The target here was a DUF2577 domain-containing protein, and the binder was a small three-helix protein of 71 residues. The site posed a mixed chemical problem. Much of it was strand surface lined with greasy and aromatic side chains, among them Ile20, Tyr64, Leu66, Val68, Tyr75 and Leu77, which call for a close-fitting nonpolar partner. Beside that surface sat a charged pair on a short helix, Asp53 and Arg54, and the strands also offered backbone groups able to hydrogen bond. A binder therefore had to bury oil against oil without leaving charges or polar groups poorly matched. In the starting model, helices 1 and 3 of the binder shared this work, while helix 2 lay away from the target. Nothing was tested at the bench: the structures were predicted, and each replacement was judged by how well the prediction model rated the resulting interface.

Target sequence: MAKNITEIIREICERSMPNIVTGVVSEVAPLRIMLVDDMNIQLSAQSLIVPSDRLPFKIGEQLYLLAVNRNKIYYILDRV

Starting binder sequence: SPDEAAIKIGKALIRNLKDLLAKGKVTKEQRKEGENLIKELEKAIKNYDIPTVNAVSYLIMILIAAIVASQ

Predicted complex (target, then binder):
């Protein structure tokens, strides 16, 4: 099934280069995650979407994160 | 191994997409696409078809991003 050009454009625009990145838990209360590939970036609750069934985390745990919305929102996928 | 990571990421994407489809505000088209992509990724994982795991995982990432943006 071929997608039409509008669907292709919409997919490109909405993904805004979604990608998998690795974070490390730097703080647990409140939750803060530092990006492995750019240690100047530390994520807090406003930048994270945390599925409830993955809590609690420990300092030092590495997480796969899905970066979306032009790297403004990070969806926690699972522990590495 | 890179292959084991691809499988683990794929399984995590399935779990998260299933949660979004169950709880989330999704369109009829997003639900149909999500269910199809989950089926395809589960098949690729079972068959250890790593190229397909990577390709379908990417499509699921796009769908999750779209669903999240619409919340």
């Amino acid at each position: 099934m071929a997608k039409n050009i509008t669907e292709i454009i919409r997919e490109i625009c909405e993904r805004s280069m979604p990608n998998i990145v690795t974070g490390v838990v730097s703080e647990v209360a409140p939750l803060r995650i530092m990006l492995v590939d750019d240690m100047n970036i530390q994520l807090s609750a406003q930048s994270l979407i945390v599925p409830s069934d993955r809590l609690p985390f420990k300092i030092g745990e590495q997480l796969y994160l899905l970066a979306v919305n032009r790297n403004k929102i990070y969806y926690i996928l699972d522990r590495v | 191994s890179p292959d084991e990571a691809a499988i683990k990421i794929g399984k995590a994407l399935i779990r998260n997409l299933k949660d979004l489809l169950a709880k989330g505000k999704v369109t009829k088209e997003q639900r149909k696409e999500g269910e199809n992509l989950i089926k395809e990724l589960e098949k690729a994982i079972k068959n250890y078809d790593i190229p397909t795991v990577n390709a379908v995982s990417y499509l699921i990432m796009i769908l999750i991003a779209a669903i999240v943006a619409s919340q």

The first trial took a position on helix 3, where the binder's Ile64 rested against the target's Leu66, and made the replacement p.Ile64Val. It was predicted to be tolerated, with no real change from the starting design, which remained the best design so far. Valine kept the contact with Leu66. Both side chains are branched and nonpolar, differing by a single carbon, so the likely reason is that little of the greasy contact was given up.

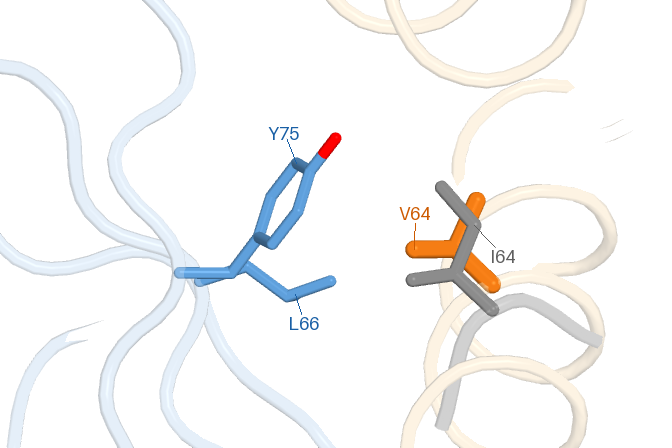
Close-up of p.Ile64Val near the target's Leu66 and Tyr75, with the old side chain in gray, the new one in orange and the target's residues in blue. These views use one predicted model apiece and draw its polar contacts as dashes; the text goes by what most predictions agree on, which may be fewer bonds.

On helix 1, the next trial reversed a charge with p.Lys8Glu. This variant is expected to be a weaker binder than the starting design, so lysine was kept. Lys8 had made a hydrogen bond to the backbone of the target's Arg79. The model did not place Glu8 with confidence, so no new contact could be read. Loss of the lysine's hydrogen bond is a plausible cause.

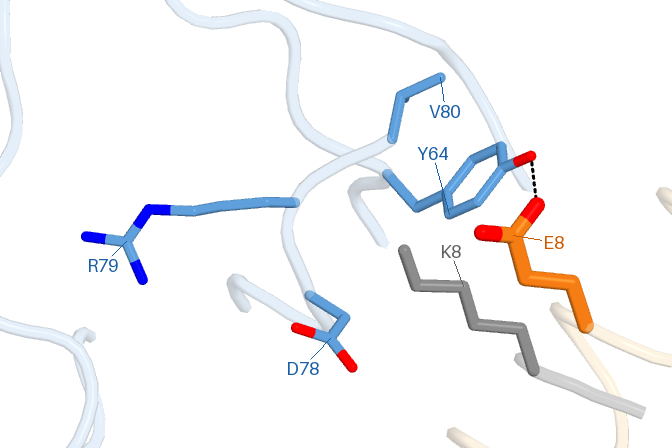
Close-up of p.Lys8Glu, with the target's Tyr64, Asp78, Arg79 and Val80.

Asn16, also on helix 1, was the subject of p.Asn16Asp, a swap between side chains of nearly equal size. The replacement was predicted to be strongly damaging, and the best design so far stayed unchanged. Asn16 had hydrogen bonded to both Arg54 and Tyr75 of the target while lying against the tyrosine. No dependable position was predicted for Asp16. An acid near Arg54 might look attractive, but aspartate carries a charge that asparagine does not, and that charge may have suited the rest of this shared polar site poorly.

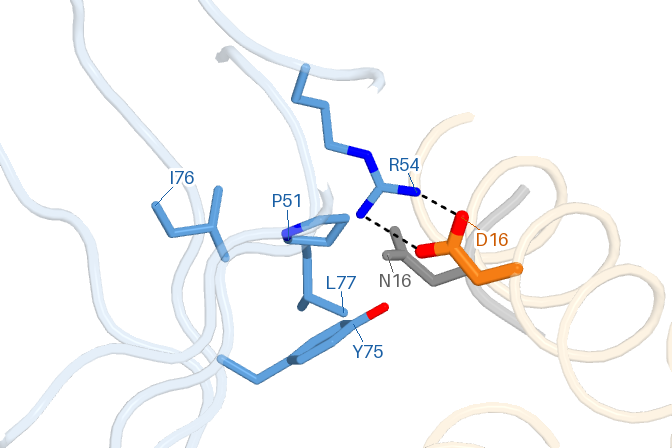
Close-up of p.Asn16Asp, with the target's Pro51, Arg54, Tyr75, Ile76 and Leu77.

Then came p.Ile9Leu, which exchanged one nonpolar side chain on helix 1 for another with the same number of atoms. It is expected to be a weaker binder, and Ile9 was retained. The isoleucine had nestled against the target's Ile20 and Tyr64, whereas the leucine's placement was too uncertain to interpret. Since size and greasiness were matched, the different branching is the likeliest culprit, though the contacts cannot confirm it.

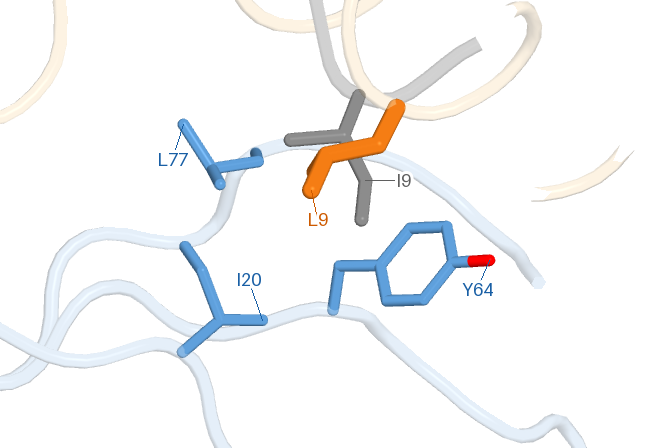
Close-up of p.Ile9Leu, with the target's Ile20, Tyr64 and Leu77.

Two helices were altered together in p.Leu20Met/p.Ala65Arg, the first on helix 1 and the second on helix 3. The pair was predicted to be damaging, and neither replacement was carried forward. Leu20 had only grazed the target's Tyr75, while Met20 lay fully against it. Ala65 had rested on Val68, and Arg65 kept that contact and added Pro18. The binder's Asp19 also moved out of the neighborhood of the target's Asp53. On paper these look like gains, so the contacts do not explain the result, and the trial cannot say which replacement was responsible.

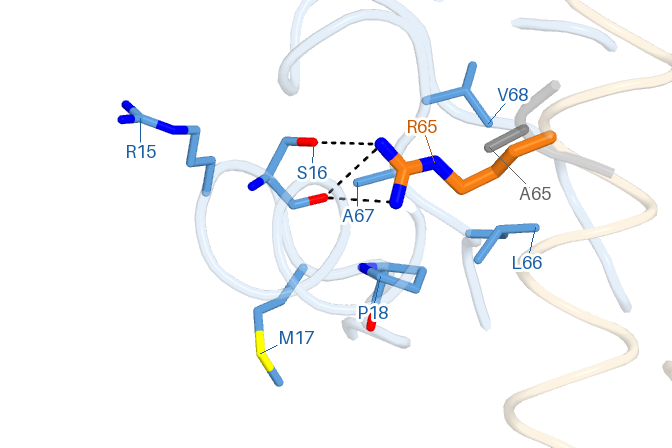
Close-up of p.Ala65Arg, with the target's Arg15, Ser16, Met17, Pro18, Leu66, Ala67 and Val68.

At Leu13 on helix 1, p.Leu13Phe put an aromatic ring in place of a smaller nonpolar side chain. Compared with the best design so far, still the starting one, this is expected to be a weaker binder. Leu13 had sat against the target's Leu77, but Phe13 was not positioned reliably. Both residues are greasy, so the added bulk of the ring is the more probable difficulty.

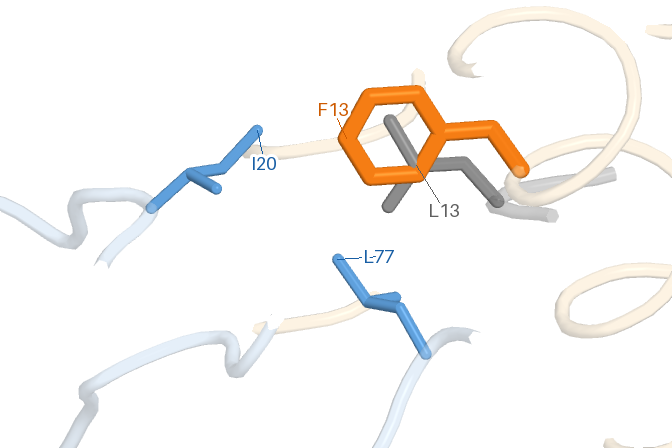
Close-up of p.Leu13Phe, with the target's Ile20 and Leu77.

A different kind of position was examined with p.Glu33Arg, a charge reversal on helix 2. It was predicted to be tolerated, leaving the interface neither clearly better nor worse, and the starting design was kept. Neither Glu33 nor Arg33 held a steady contact with the target. That distance probably accounts for the indifference to even a full change of charge.

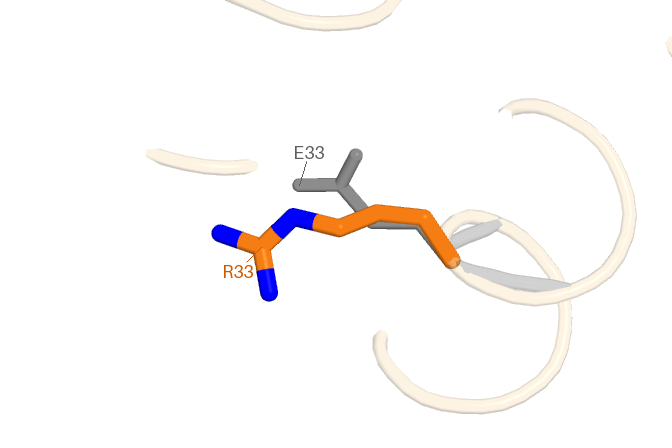
Close-up of p.Glu33Arg, with the old binder laid onto the new pose and no target residue near enough to be drawn.

Two neighbors on helix 3 were enlarged at once in p.Met61Phe/p.Ile62Trp. The double variant is expected to be a much weaker binder, and it was set aside. Met61 had covered the target's Ile20 and Leu66, and Ile62 had covered Pro18. With both aromatic side chains in place, the model no longer offered a trustworthy arrangement of either residue. Excess bulk is a reasonable suspicion, but the two replacements were never separated, so the blame cannot be divided.

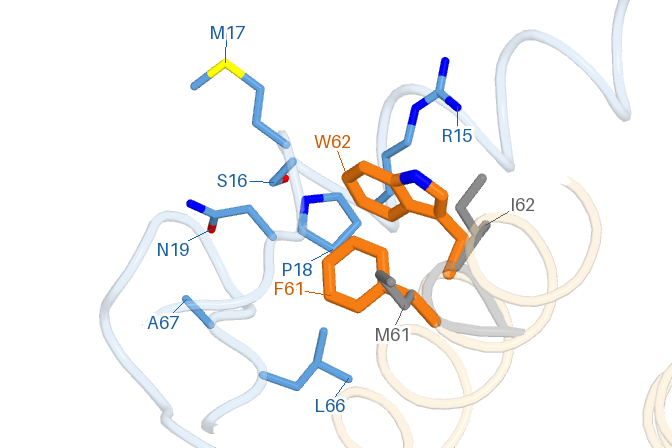
Close-up of p.Met61Phe/p.Ile62Trp, with the variant laid onto the earlier design's pose and the target's Arg15, Ser16, Met17, Pro18, Asn19, Leu66 and Ala67.

Leu13 was revisited with p.Leu13Asn, this time swapping a greasy side chain for a polar one. The prediction was strongly damaging, and leucine held its place in the best design so far. The original contact was with the target's Leu77, a nonpolar partner, and Asn13 could not be located with confidence. Asparagine's polar group would probably have been a poor match for that leucine.

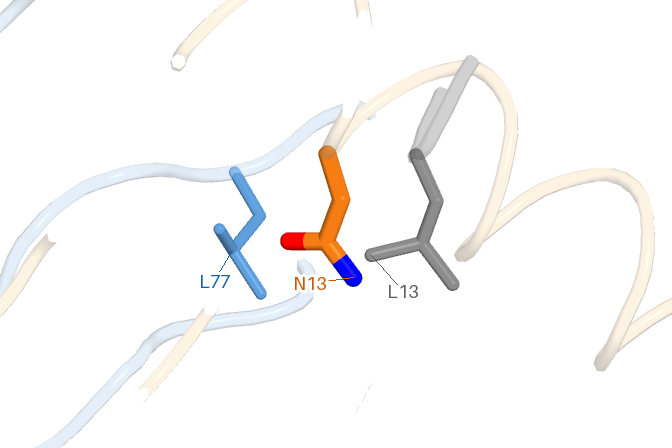
Close-up of p.Leu13Asn, with the target's Leu77.

Farther along helix 1, p.Asp19Glu lengthened an acidic side chain by one carbon while keeping its charge. It was predicted to be tolerated, about level with the starting design, which was not replaced. Asp19 had stood close to the target's Asp53, a meeting of like charges. Glu19 gained a hydrogen bond to Ser52 but stayed near Asp53, so the new bond may have been offset by the repulsion that remained.

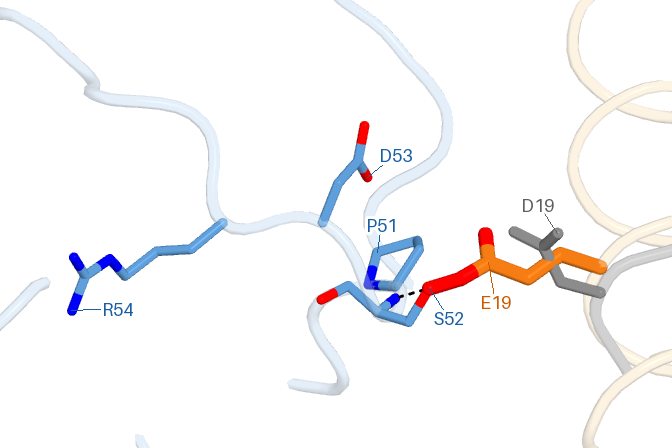
Close-up of p.Asp19Glu, with the target's Pro51, Ser52, Asp53 and Arg54.

The same glutamate was then combined with a second change on helix 1, as p.Lys8Leu/p.Asp19Glu. This pair is expected to be a weaker binder, so both original residues were kept. Lys8 again lost its hydrogen bond to the backbone of Arg79, and neither new side chain was confidently placed. Because p.Asp19Glu had been neutral by itself, suspicion falls on the loss of lysine, although an unfavorable interplay between the two cannot be excluded.

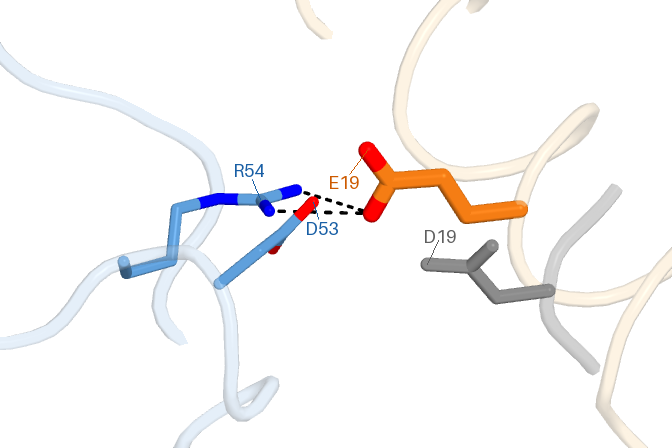
Close-up of p.Asp19Glu from the paired trial, with the target's Asp53 and Arg54.

Attention moved to the start of helix 3 with p.Tyr58Gln, which traded a large aromatic side chain for a smaller polar one. The replacement was predicted to be advantageous, and Gln58 became part of the best design so far. Tyr58 had made only glancing contact with the target's Pro18, whereas Gln58 settled against Met17. Little was lost with the ring, and the firmer contact with Met17 may have helped.

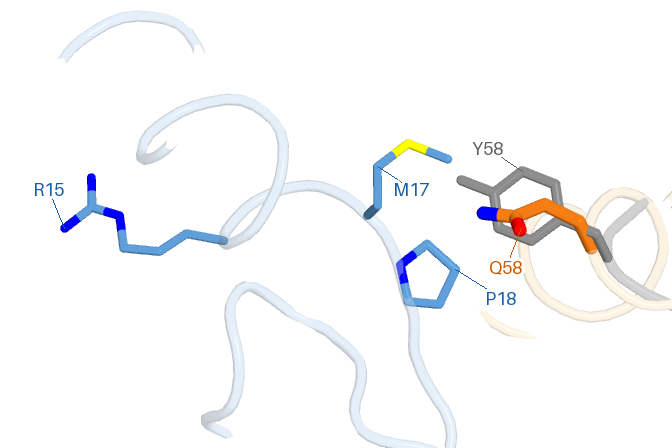
Close-up of p.Tyr58Gln, with the target's Arg15, Met17 and Pro18.

Building on that design, p.Met61Gln placed another polar side chain on helix 3. It is expected to be a stronger binder than its parent, and Gln61 was carried forward. In the parent, Met61 had touched the target's Pro18, Asn19, Ile20 and Leu66. Gln61 kept all of these except Asn19. One contact fewer does not account for an improvement, so the cause remains open.

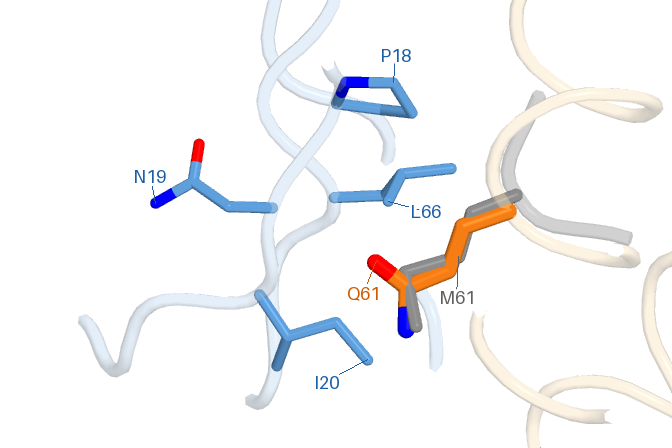
Close-up of p.Met61Gln, with the target's Pro18, Asn19, Ile20 and Leu66.

Near the end of helix 3, p.Val68Leu extended a nonpolar side chain. Relative to the best design so far, now carrying both glutamines, the change was predicted to be advantageous, and it was adopted. The binder's Val68 had met only the target's Tyr75 in that design. Leu68 kept the tyrosine and also reached Ile49, so the extra length probably buried more nonpolar surface.

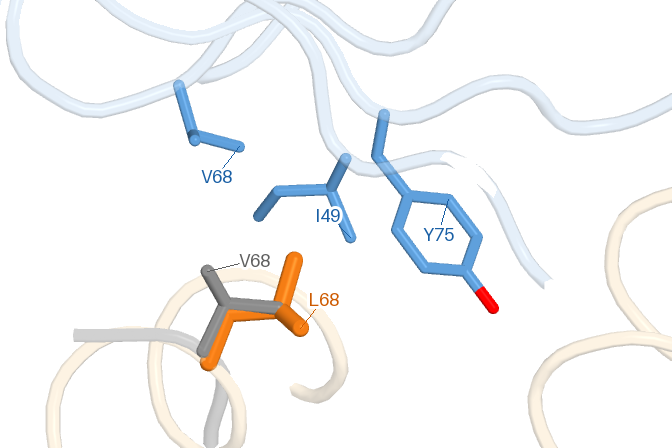
Close-up of p.Val68Leu, with the target's Ile49, Val68 and Tyr75.

Two small residues on helix 1 were enlarged in p.Ala5Leu/p.Ala12Ile. The pair is expected to be a stronger binder, and both replacements entered the best design so far. Residue 5 only brushed the target's Tyr64 before and after the change. Ala12 had made slight contact with Leu77 and Asp78, while Ile12 lay firmly against both and against Tyr64. Meanwhile, Lys8 gave up a hydrogen bond to the backbone of Val80. The larger nonpolar surface at position 12 is a plausible source of the gain, but the two replacements were not tested apart.

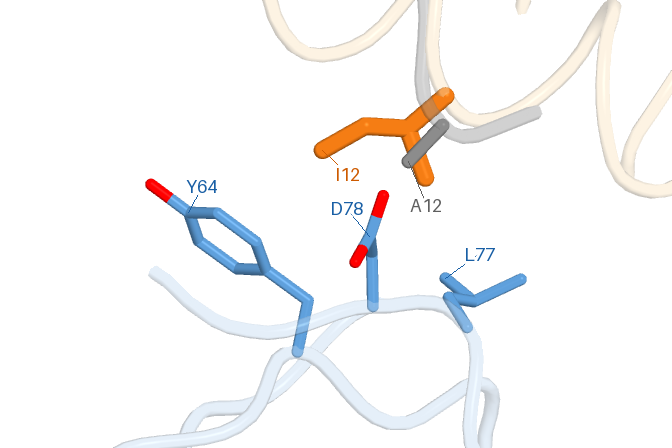
Close-up of p.Ala12Ile, with the target's Tyr64, Leu77 and Asp78.

Asn16 was tried again, now in this improved setting, with p.Asn16Trp. The replacement was predicted to be strongly damaging, and asparagine stayed. Asn16 had hydrogen bonds to Arg54, Tyr75 and the backbone of Leu77, and it also lay against Tyr75 and Leu77. Trp16 had no confidently predicted place. Tryptophan is far bulkier and could hardly reproduce that set of polar contacts, which likely explains the loss.

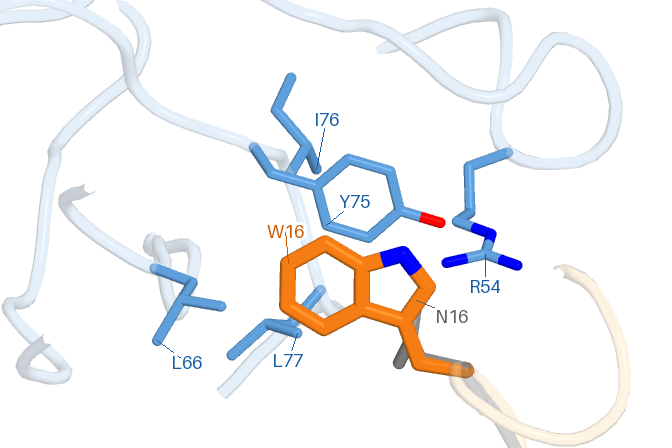
Close-up of p.Asn16Trp, with the variant laid onto the earlier design's pose and the target's Arg54, Leu66, Tyr75, Ile76 and Leu77.

The best design overall was therefore the one carrying p.Ala5Leu/p.Ala12Ile/p.Tyr58Gln/p.Met61Gln/p.Val68Leu. It is expected to be a much stronger binder than the starting design, and its modelled interface was a confident one.

Final binder sequence: SPDELAIKIGKILIRNLKDLLAKGKVTKEQRKEGENLIKELEKAIKNYDIPTVNAVSQLIQILIAAILASQ

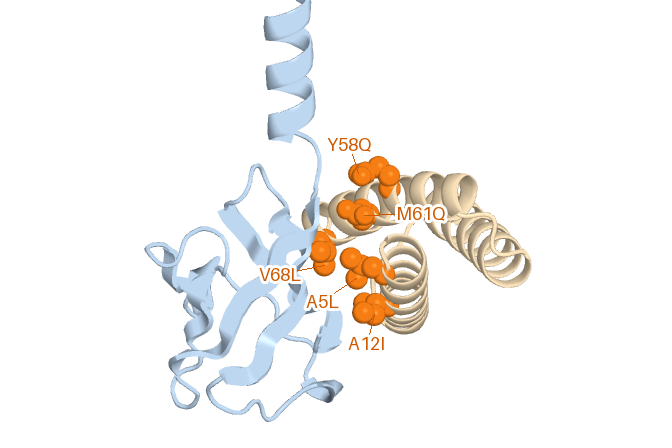
The whole final complex, with the target in pale blue, the binder in pale orange and the side chains that differ from the start shown as orange spheres.

What the predictions favored for this target was a nonpolar face on helix 1, interrupted by a few well-matched polar residues. Position 13 called for a mid-sized greasy side chain against Leu77: leucine outdid both the larger phenylalanine and the polar asparagine. Position 9 favored isoleucine over leucine, and position 12 seemed to welcome isoleucine, although that gain was shared with a change at position 5. Position 16 was the most exacting. Asparagine served Arg54, Tyr75 and Leu77 together, and neither an acid nor a bulky aromatic replaced it. Arg15 was never varied, but its modelled salt bridges with Asp53 and Asp78 argue for a positive charge there. Position 19 accepted either acid.

Lysine at position 8 was worth keeping in the starting design, yet its hydrogen bond later disappeared in a design predicted to be stronger, so that bond was not indispensable. On helix 3, position 68 favored leucine reaching Ile49 and Tyr75, and position 64 accepted either isoleucine or valine beside Leu66. Positions 58 and 61 favored glutamine, a reminder that a polar side chain can suit a partly greasy surface. Large aromatics at 61 and 62 together are best avoided, as is arginine at 65 combined with methionine at 20, though neither pair was untangled. Helix 2, judged by position 33 alone, offered little leverage.